# Shaping a minibinder's interface with Q56419

A leucine at the end of a helix, just before a short loop, marks the binding site on the target, the protein with UniProt accession Q56419. A second helix, with both charged and nonpolar side chains, completes the surface.

Target sequence: MEGRTLEEVQEEVFKRHGVLVPKKELEDLAKALEEAGLLLTEKVEARLKEEEEKLKRERPMRLAGLSYPEGEREARAFLEAFRASYPGEGEEARVLLMPHLEPSRVPEVYGAALAALEKTPPPERIYLVGVAHRPLKEKAAALPVPFQTPFGPALPDLPALQALDALLPFELFNTPLAFREEHSLELPLFFLKGRFPEARVLPLLVARRSPELGEALKVVLRDFPGLLVLAVDLSHVGPRFGDTPLTRTLAEEARRRDLGFLERLAEGEPEAALAFLGANPTRIDGVEVVASLLPLLRERKGKVLAHRLDLEAPTLSAVGAGTLVL

Starting binder sequence: GSEDLEEELEQAIEEAEELAEQVEEHEEAGRVDEAIRAYYRLAKELTRISEAARRLGDEELFERAFREAIKAFRRALELMEETK

Predicted structure:
Amino acid sequence: MEGRTLEEVQEEVFKRHGVLVPKKELEDLAKALEEAGLLLTEKVEARLKEEEEKLKRERPMRLAGLSYPEGEREARAFLEAFRASYPGEGEEARVLLMPHLEPSRVPEVYGAALAALEKTPPPERIYLVGVAHRPLKEKAAALPVPFQTPFGPALPDLPALQALDALLPFELFNTPLAFREEHSLELPLFFLKGRFPEARVLPLLVARRSPELGEALKVVLRDFPGLLVLAVDLSHVGPRFGDTPLTRTLAEEARRRDLGFLERLAEGEPEAALAFLGANPTRIDGVEVVASLLPLLRERKGKVLAHRLDLEAPTLSAVGAGTLVL
Amino acid sequence: GSEDLEEELEQAIEEAEELAEQVEEHEEAGRVDEAIRAYYRLAKELTRISEAARRLGDEELFERAFREAIKAFRRALELMEETK
Repeated sequence: MEGRTLEEVQEEVFKRHGVLVPKKELEDLAKALEEAGLLLTEKVEARLKEEEEKLKRERPMRLAGLSYPEGEREARAFLEAFRASYPGEGEEARVLLMPHLEPSRVPEVYGAALAALEKTPPPERIYLVGVAHRPLKEKAAALPVPFQTPFGPALPDLPALQALDALLPFELFNTPLAFREEHSLELPLFFLKGRFPEARVLPLLVARRSPELGEALKVVLRDFPGLLVLAVDLSHVGPRFGDTPLTRTLAEEARRRDLGFLERLAEGEPEAALAFLGANPTRIDGVEVVASLLPLLRERKGKVLAHRLDLEAPTLSAVGAGTLVL
Repeated sequence: GSEDLEEELEQAIEEAEELAEQVEEHEEAGRVDEAIRAYYRLAKELTRISEAARRLGDEELFERAFREAIKAFRRALELMEETK
């Protein structure tokens, strides 16, 4: 009924019910609803401000008991079960691409990431680059606080984060609330912290392509060496994503698109990987991350360890997930 | 527009000059932690100068300012290593 005048509402009520509601009563009701909405808005804003202040000290677990176990013992068993779901051997990674899709939906893809981590010397720090699912004030952001995990807090690498901020033309520490529920960092971090408990973390989000981020990271990684992790999902197809219902043909096309993209990245050709996606690069979750990090991906050859297109039968939709080492 | 970029550039240059003076003062006085922080701030302003120059089409200033930003950042890192 938005956009209707009170007189129009009054007339419709009379036509339907034979009762003429006085204009003043409708005005009083509208004012009461507006006041109730304003009070609710003030409470929400106060709560968000309180949450923002808490996020300046730490980022608590949001998915414990939902996507992974709360307790450390159960979390270690969960980690090992995921490793066991991938029968292959990993490869050493300087750059790891892994998913942030719900782990139980793609267990062998996460298992492949664990296999890669087994072959990777423990890094001093991990550059964890996820996809912002909430708006950022800038193209990218970081949150320089401990992220809680069942394996203890993942501590921030403050010197490296400060260096990165210094080499960006925008403030890196710009949108704390965007991290509050950001699963693209929390889900991969569970696996990374479980395997590298001593590594510090640079938790980064990309909202829009930022060539500046890639150039700055290239410099920072020379002085603060570490593991670069691109925590990204692949194809998003079907009605849940605004497309036609998934068919066998469309699923095969999405799988080939995902693999063609990953294989070009594995050849050290990230520009060719982006060009391969054609006119619709937004159908892959991680395009903005890859497009931002080109200087770090060029000429790095590697291997695709795993891929799954996870089918969502109730929605006739699918999401691709892969594990790539470079 | 380009007038906003030129104002942004001028403002960043003023900040960078002020920070360069602060770094000199802090190093002369032996205030190492303050010098480190001033170097990081200087690197930040030089990066802003570099980006504004790029947008204005001044390729020479773009490249020079970014090189100076890296030098400032690395001097902060050197000071951190000396004090551990």

The 84-residue binder meets this site with its helices 2 and 3. Each mutant is made from, and compared with, the current lead, initially the starting design. All structures and binding outcomes here come from computation, not laboratory measurement.

## 1. Arg48Leu

Would Arg48Leu compromise the binder's hold on the target? Yes, the predicted hold is far weaker, so the current lead stays. On binder helix 2, Arg48 rests against target Pro169 and forms a salt bridge with Glu171. Leucine cannot pair with that charge, but the mutant has no reliable modelled placement, leaving the cause uncertain.

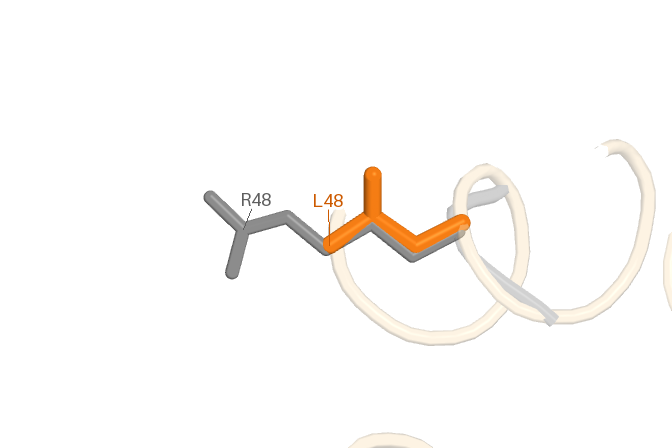
Arg48Leu, with the old side chain gray and the new orange; target residues, blue elsewhere, are too distant to be drawn. In every panel, a dashed line is a polar contact in that particular model; the discussion ignores those that don't recur across predictions.

## 2. Arg74Thr

Does Arg74Thr make the association less stable? Yes, it is predicted to be much less stable, and the change is dropped. Arg74, on binder helix 3, pairs with target Asp223 while lying near the positive Arg222. Threonine yields no trustworthy pose, perhaps because it can form a salt bridge with neither.

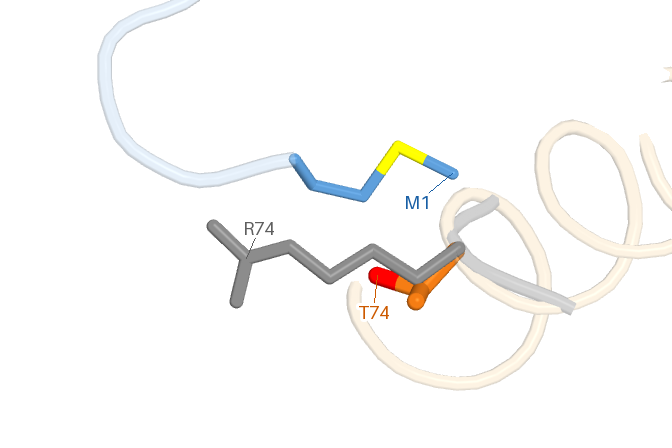
Arg74Thr, with the old binder overlaid on the new pose and target Met1 drawn.

## 3. Phe73His

How does Phe73His look for binding? Very promising: predicted binding improves greatly, and this mutant becomes the current lead. On binder helix 3, Phe73 touches target Ala163, Leu167, Asp223 and Phe224. Histidine keeps the Leu167 contact and hydrogen-bonds to Asp223, while binder Phe66 also settles against Leu167. A polar ring probably suits the neighboring carboxylate better than a purely hydrophobic one.

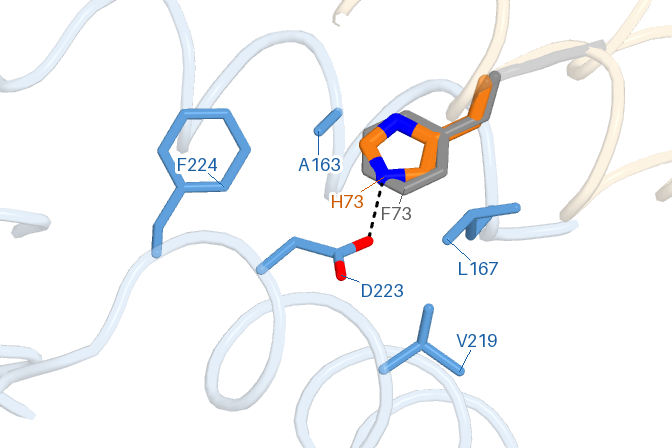
Phe73His among target Ala163, Leu167, Val219, Asp223 and Phe224.

## 4. Lys44Val

Does Lys44Val show enhanced affinity over the current lead? No, computed affinity falls sharply, and lysine stays. From binder helix 2, Lys44 hydrogen-bonds to the backbone of target Asp165, Leu168 and Phe170 and makes a salt bridge with Asp165. Valine's short, nonpolar side chain can do neither, which may explain why no dependable complex emerges.

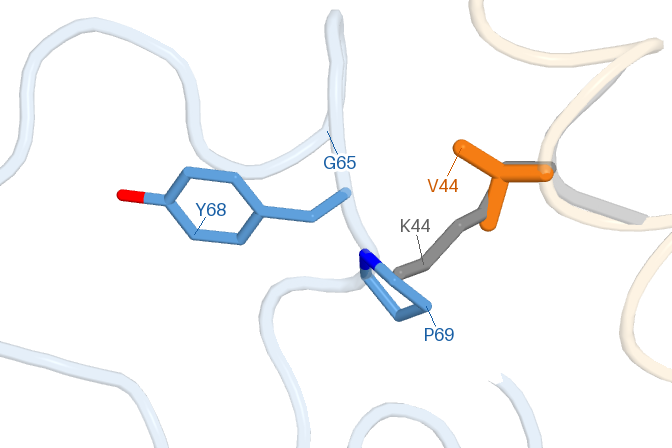
Lys44Val, with the old binder overlaid on the new pose near target Gly65, Tyr68 and Pro69.

## 5. Phe66Met

Would Phe66Met count as an affinity-maturing change? No, predicted affinity stays flat, and the current lead stands. At this position on binder helix 3, both side chains lean on target Leu167, so flexible methionine seems an adequate substitute for the ring. Elsewhere, binder His73 gains contact with target Phe224, and binder Arg48 loses its salt bridge.

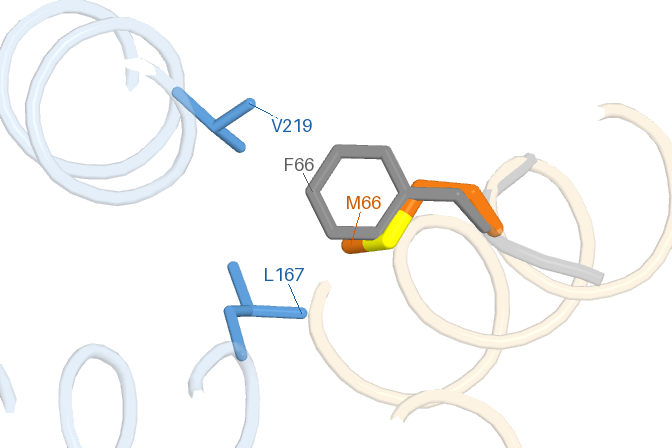
Phe66Met beside target Leu167 and Val219.

## 6. Phe66Tyr

Is Phe66Tyr likely to loosen the binder's hold? No, the hold is expected to stay about the same, and the change is not kept. Tyrosine preserves the packing against target Leu167 and adds a hydrogen bond to its backbone. That gain may be offset by the cost of stripping water from the hydroxyl, or by contacts lost at binder Lys44.

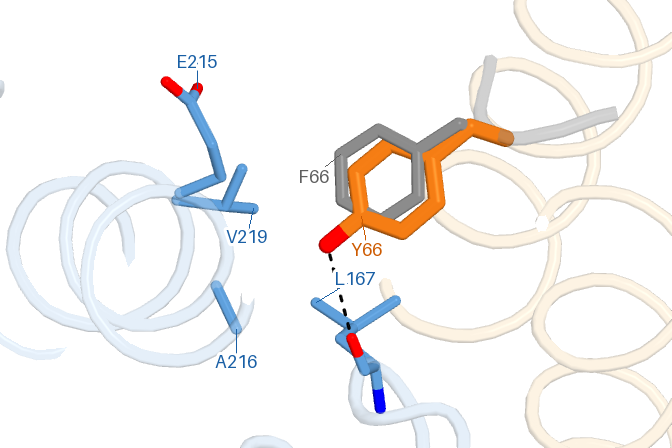
Phe66Tyr with target Leu167, Glu215, Ala216 and Val219.

## 7. Phe66Trp

Does Phe66Trp destabilize the association? No, the modelled association becomes more stable, and the change joins Phe73His in the current lead. Tryptophan still touches target Leu167 but also reaches Glu215. Its larger ring system plausibly helps by spanning both target helices, which phenylalanine, methionine and tyrosine do not do.

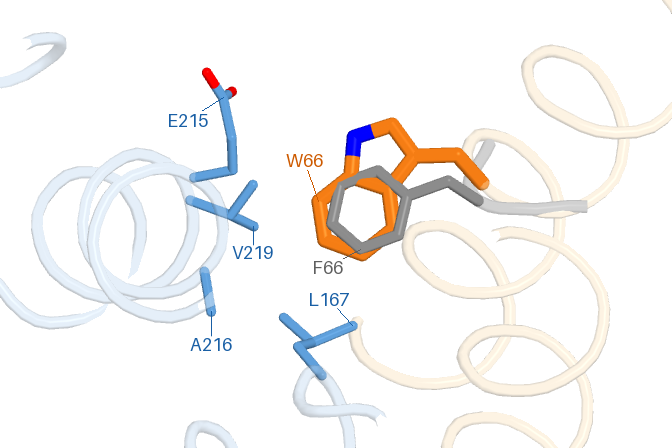
Phe66Trp with target Leu167, Glu215, Ala216 and Val219.

## 8. Tyr40Asp, Lys44Met and Leu77Trp

How do Tyr40Asp, Lys44Met and Leu77Trp look together? Poor: predicted binding deteriorates badly, and none is kept. In the current lead, Tyr40 on helix 2 lies against target Gln162 and Ala163, and Leu77 on helix 3 against target Asp223 and Phe224. The mutant cannot be placed with confidence. Losing the binder's Lys44 hydrogen bonds is a likely contributor, given Lys44Val, but the effects cannot be separated.

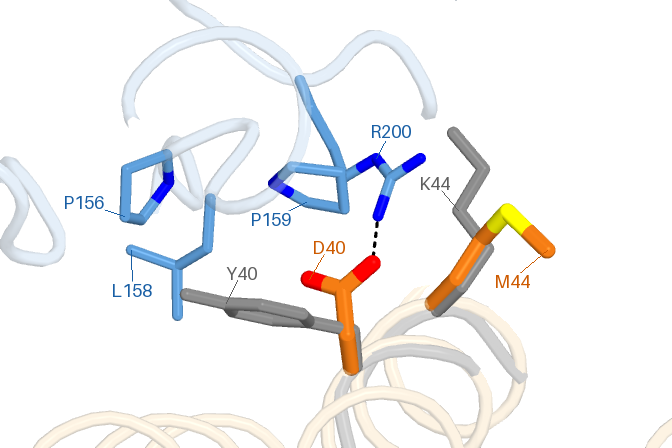
Tyr40Asp and Lys44Met, with the old binder overlaid on the new pose near target Pro156, Leu158, Pro159 and Arg200.

## 9. Ala43Ser and Arg48Met

Do Ala43Ser and Arg48Met enhance affinity? No, computed affinity is slightly diminished, and both helix 2 changes are dropped. Serine, like alanine, only grazes the target around Ala166. Methionine retains contact with target Pro169 but gives up the Glu171 salt bridge, while binder Tyr40 gains a hydrogen bond to target Asp165. Either change could account for the small decline.

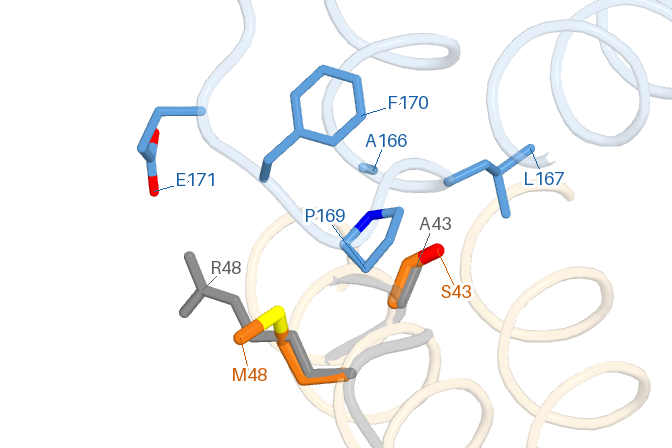
Arg48Met and Ala43Ser with target Ala166, Leu167, Pro169, Phe170 and Glu171.

## 10. Glu51Leu and Ile70Trp

Would Glu51Leu with Ile70Trp mature affinity? No, the pair severely erodes predicted affinity, and the current lead remains. Glu51 on binder helix 2 touches target Pro169 near the like-charged Glu212, and Ile70 on binder helix 3 sits against target Val219. The mutant's pose is uncertain. Tryptophan may be too bulky here, though neither change is tested alone.

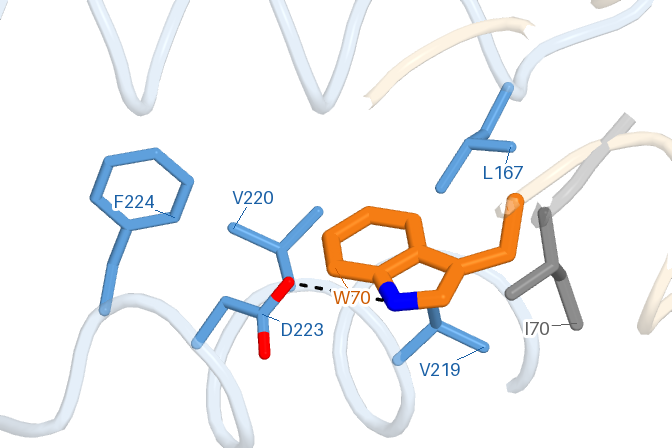
Ile70Trp with target Leu167, Val219, Val220, Asp223 and Phe224.

## 11. Thr47Ala, Arg74Asp and Leu77Val

Would Thr47Ala, Arg74Asp and Leu77Val compromise the hold? Unlikely: it is predicted to tighten slightly, and all three enter the current lead. On binder helix 2, Ala47 stays against target Leu167 and Leu168 but loses threonine's Pro169 contact and hydrogen bond to the Ala166 backbone. Binder Asp74 switches the salt bridge from target Asp223 to Arg222, and binder Val77 keeps only target Phe224. The target's adjacent opposite charges apparently offer either charge a partner, but no single change can be credited.

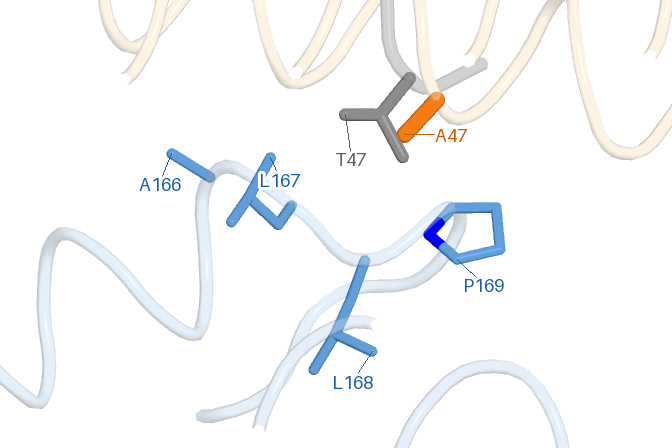
Thr47Ala beside target Ala166, Leu167, Leu168 and Pro169.

## 12. Met80Trp

Does Met80Trp make the complex less stable? No, modelled stability is about the same, and methionine stays. Met80, late in binder helix 3, touches target Phe224. Tryptophan does so too and extends to Pro159, but the added contact brings no evident benefit.

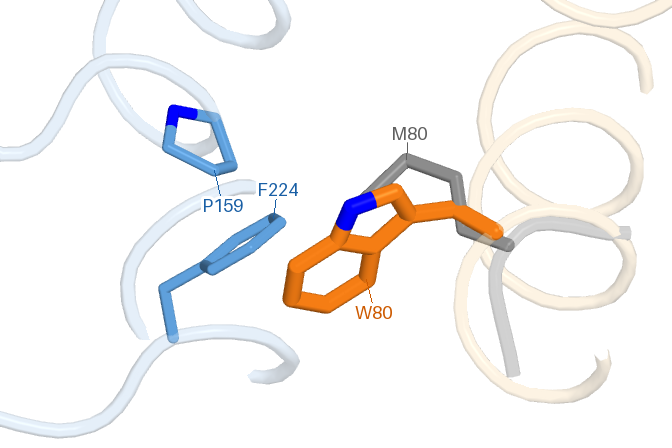
Met80Trp with target Pro159 and Phe224.

## 13. Arg48Tyr

How does Arg48Tyr look for binding? Unremarkable: predicted binding is essentially unchanged, and the current lead stands. Tyrosine only brushes target Pro169 and loses the Glu171 salt bridge. That bridge therefore seems dispensable in this background, and the contacts leave the large drop with Arg48Leu unexplained.

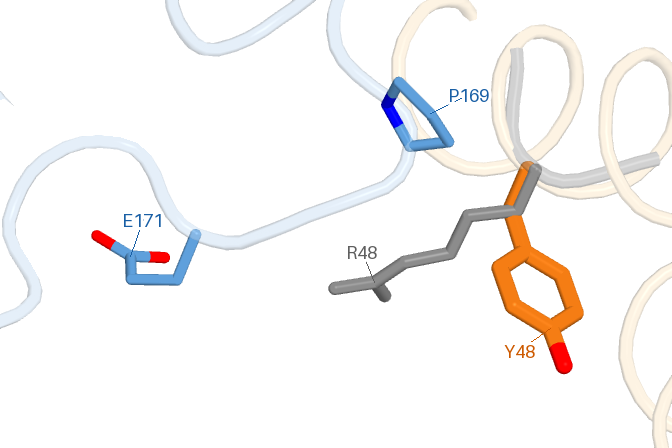
Arg48Tyr with target Pro169 and Glu171.

## 14. Lys44Trp, Glu51Thr and Met80Val

Do Lys44Trp, Glu51Thr and Met80Val raise affinity above the current lead's? No, predicted affinity is greatly diminished, and none is kept. The binder adopts a different pose. Its Trp44 leaves the target loop for a patch including target Leu143 and Phe173, its Thr51 moves from target Pro169 to Asp165 and Glu171, and its Val80 from target Phe224 to Leu155. Loss of the lysine anchor is a plausible cause, though not an isolated one.

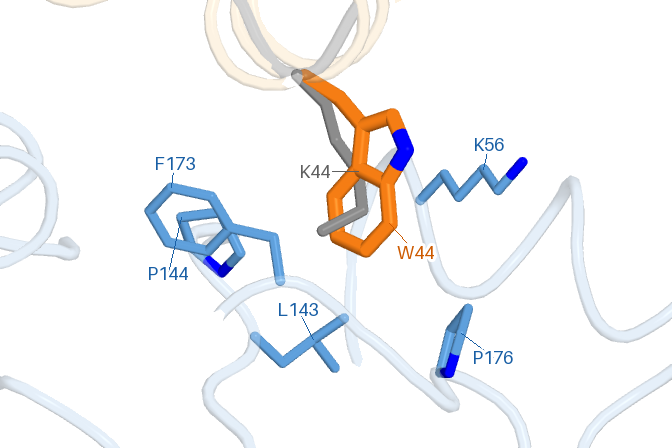
Lys44Trp, with the old binder overlaid on the new pose near target Lys56, Leu143, Pro144, Phe173 and Pro176.

## What this target wants from a binder

The best design is mutant 11, carrying Thr47Ala, Phe66Trp, Phe73His, Arg74Asp and Leu77Val. It is predicted to bind far better than the start, with a confidently modelled interface.

Final binder sequence: GSEDLEEELEQAIEEAEELAEQVEEHEEAGRVDEAIRAYYRLAKELARISEAARRLGDEELFERAWREAIKAHDRAVELMEETK

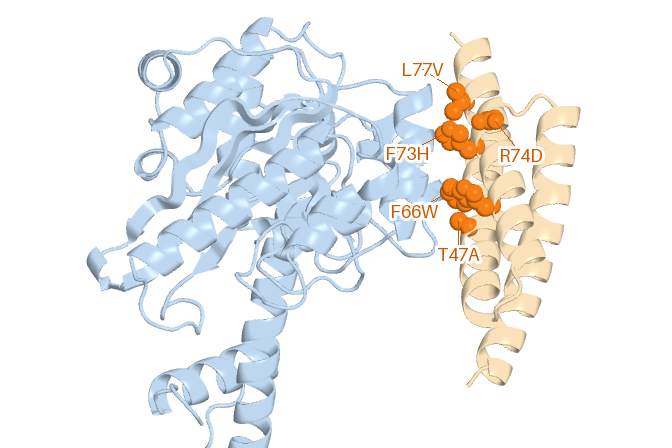
The whole final complex, with the target pale blue, the binder pale orange and side chains that differ from the start as orange spheres.

On binder helix 2, the predictions favor Lys44, whose long, charged side chain bonds to the target backbone where helix turns into loop. Every mutant lacking it fares far worse. Around it, binder Tyr40, Ala43 and Ala47 supply packing. Position 48 accepts arginine or tyrosine, but leucine is best avoided.

On binder helix 3, they favor a large aromatic at 66, spanning target Leu167 and Glu215, and a polar ring at 73, where histidine hydrogen-bonds to target Asp223. Binder position 74 appears to want a charge that pairs with target Arg222 or Asp223, rather than threonine. Moderate hydrophobic side chains at binder positions 70, 77 and 80 cover target Val219 and Phe224. Extra bulk there shows no predicted advantage: tryptophan is neutral at 80, and at 70 or 77 it appears only in combinations that fare badly.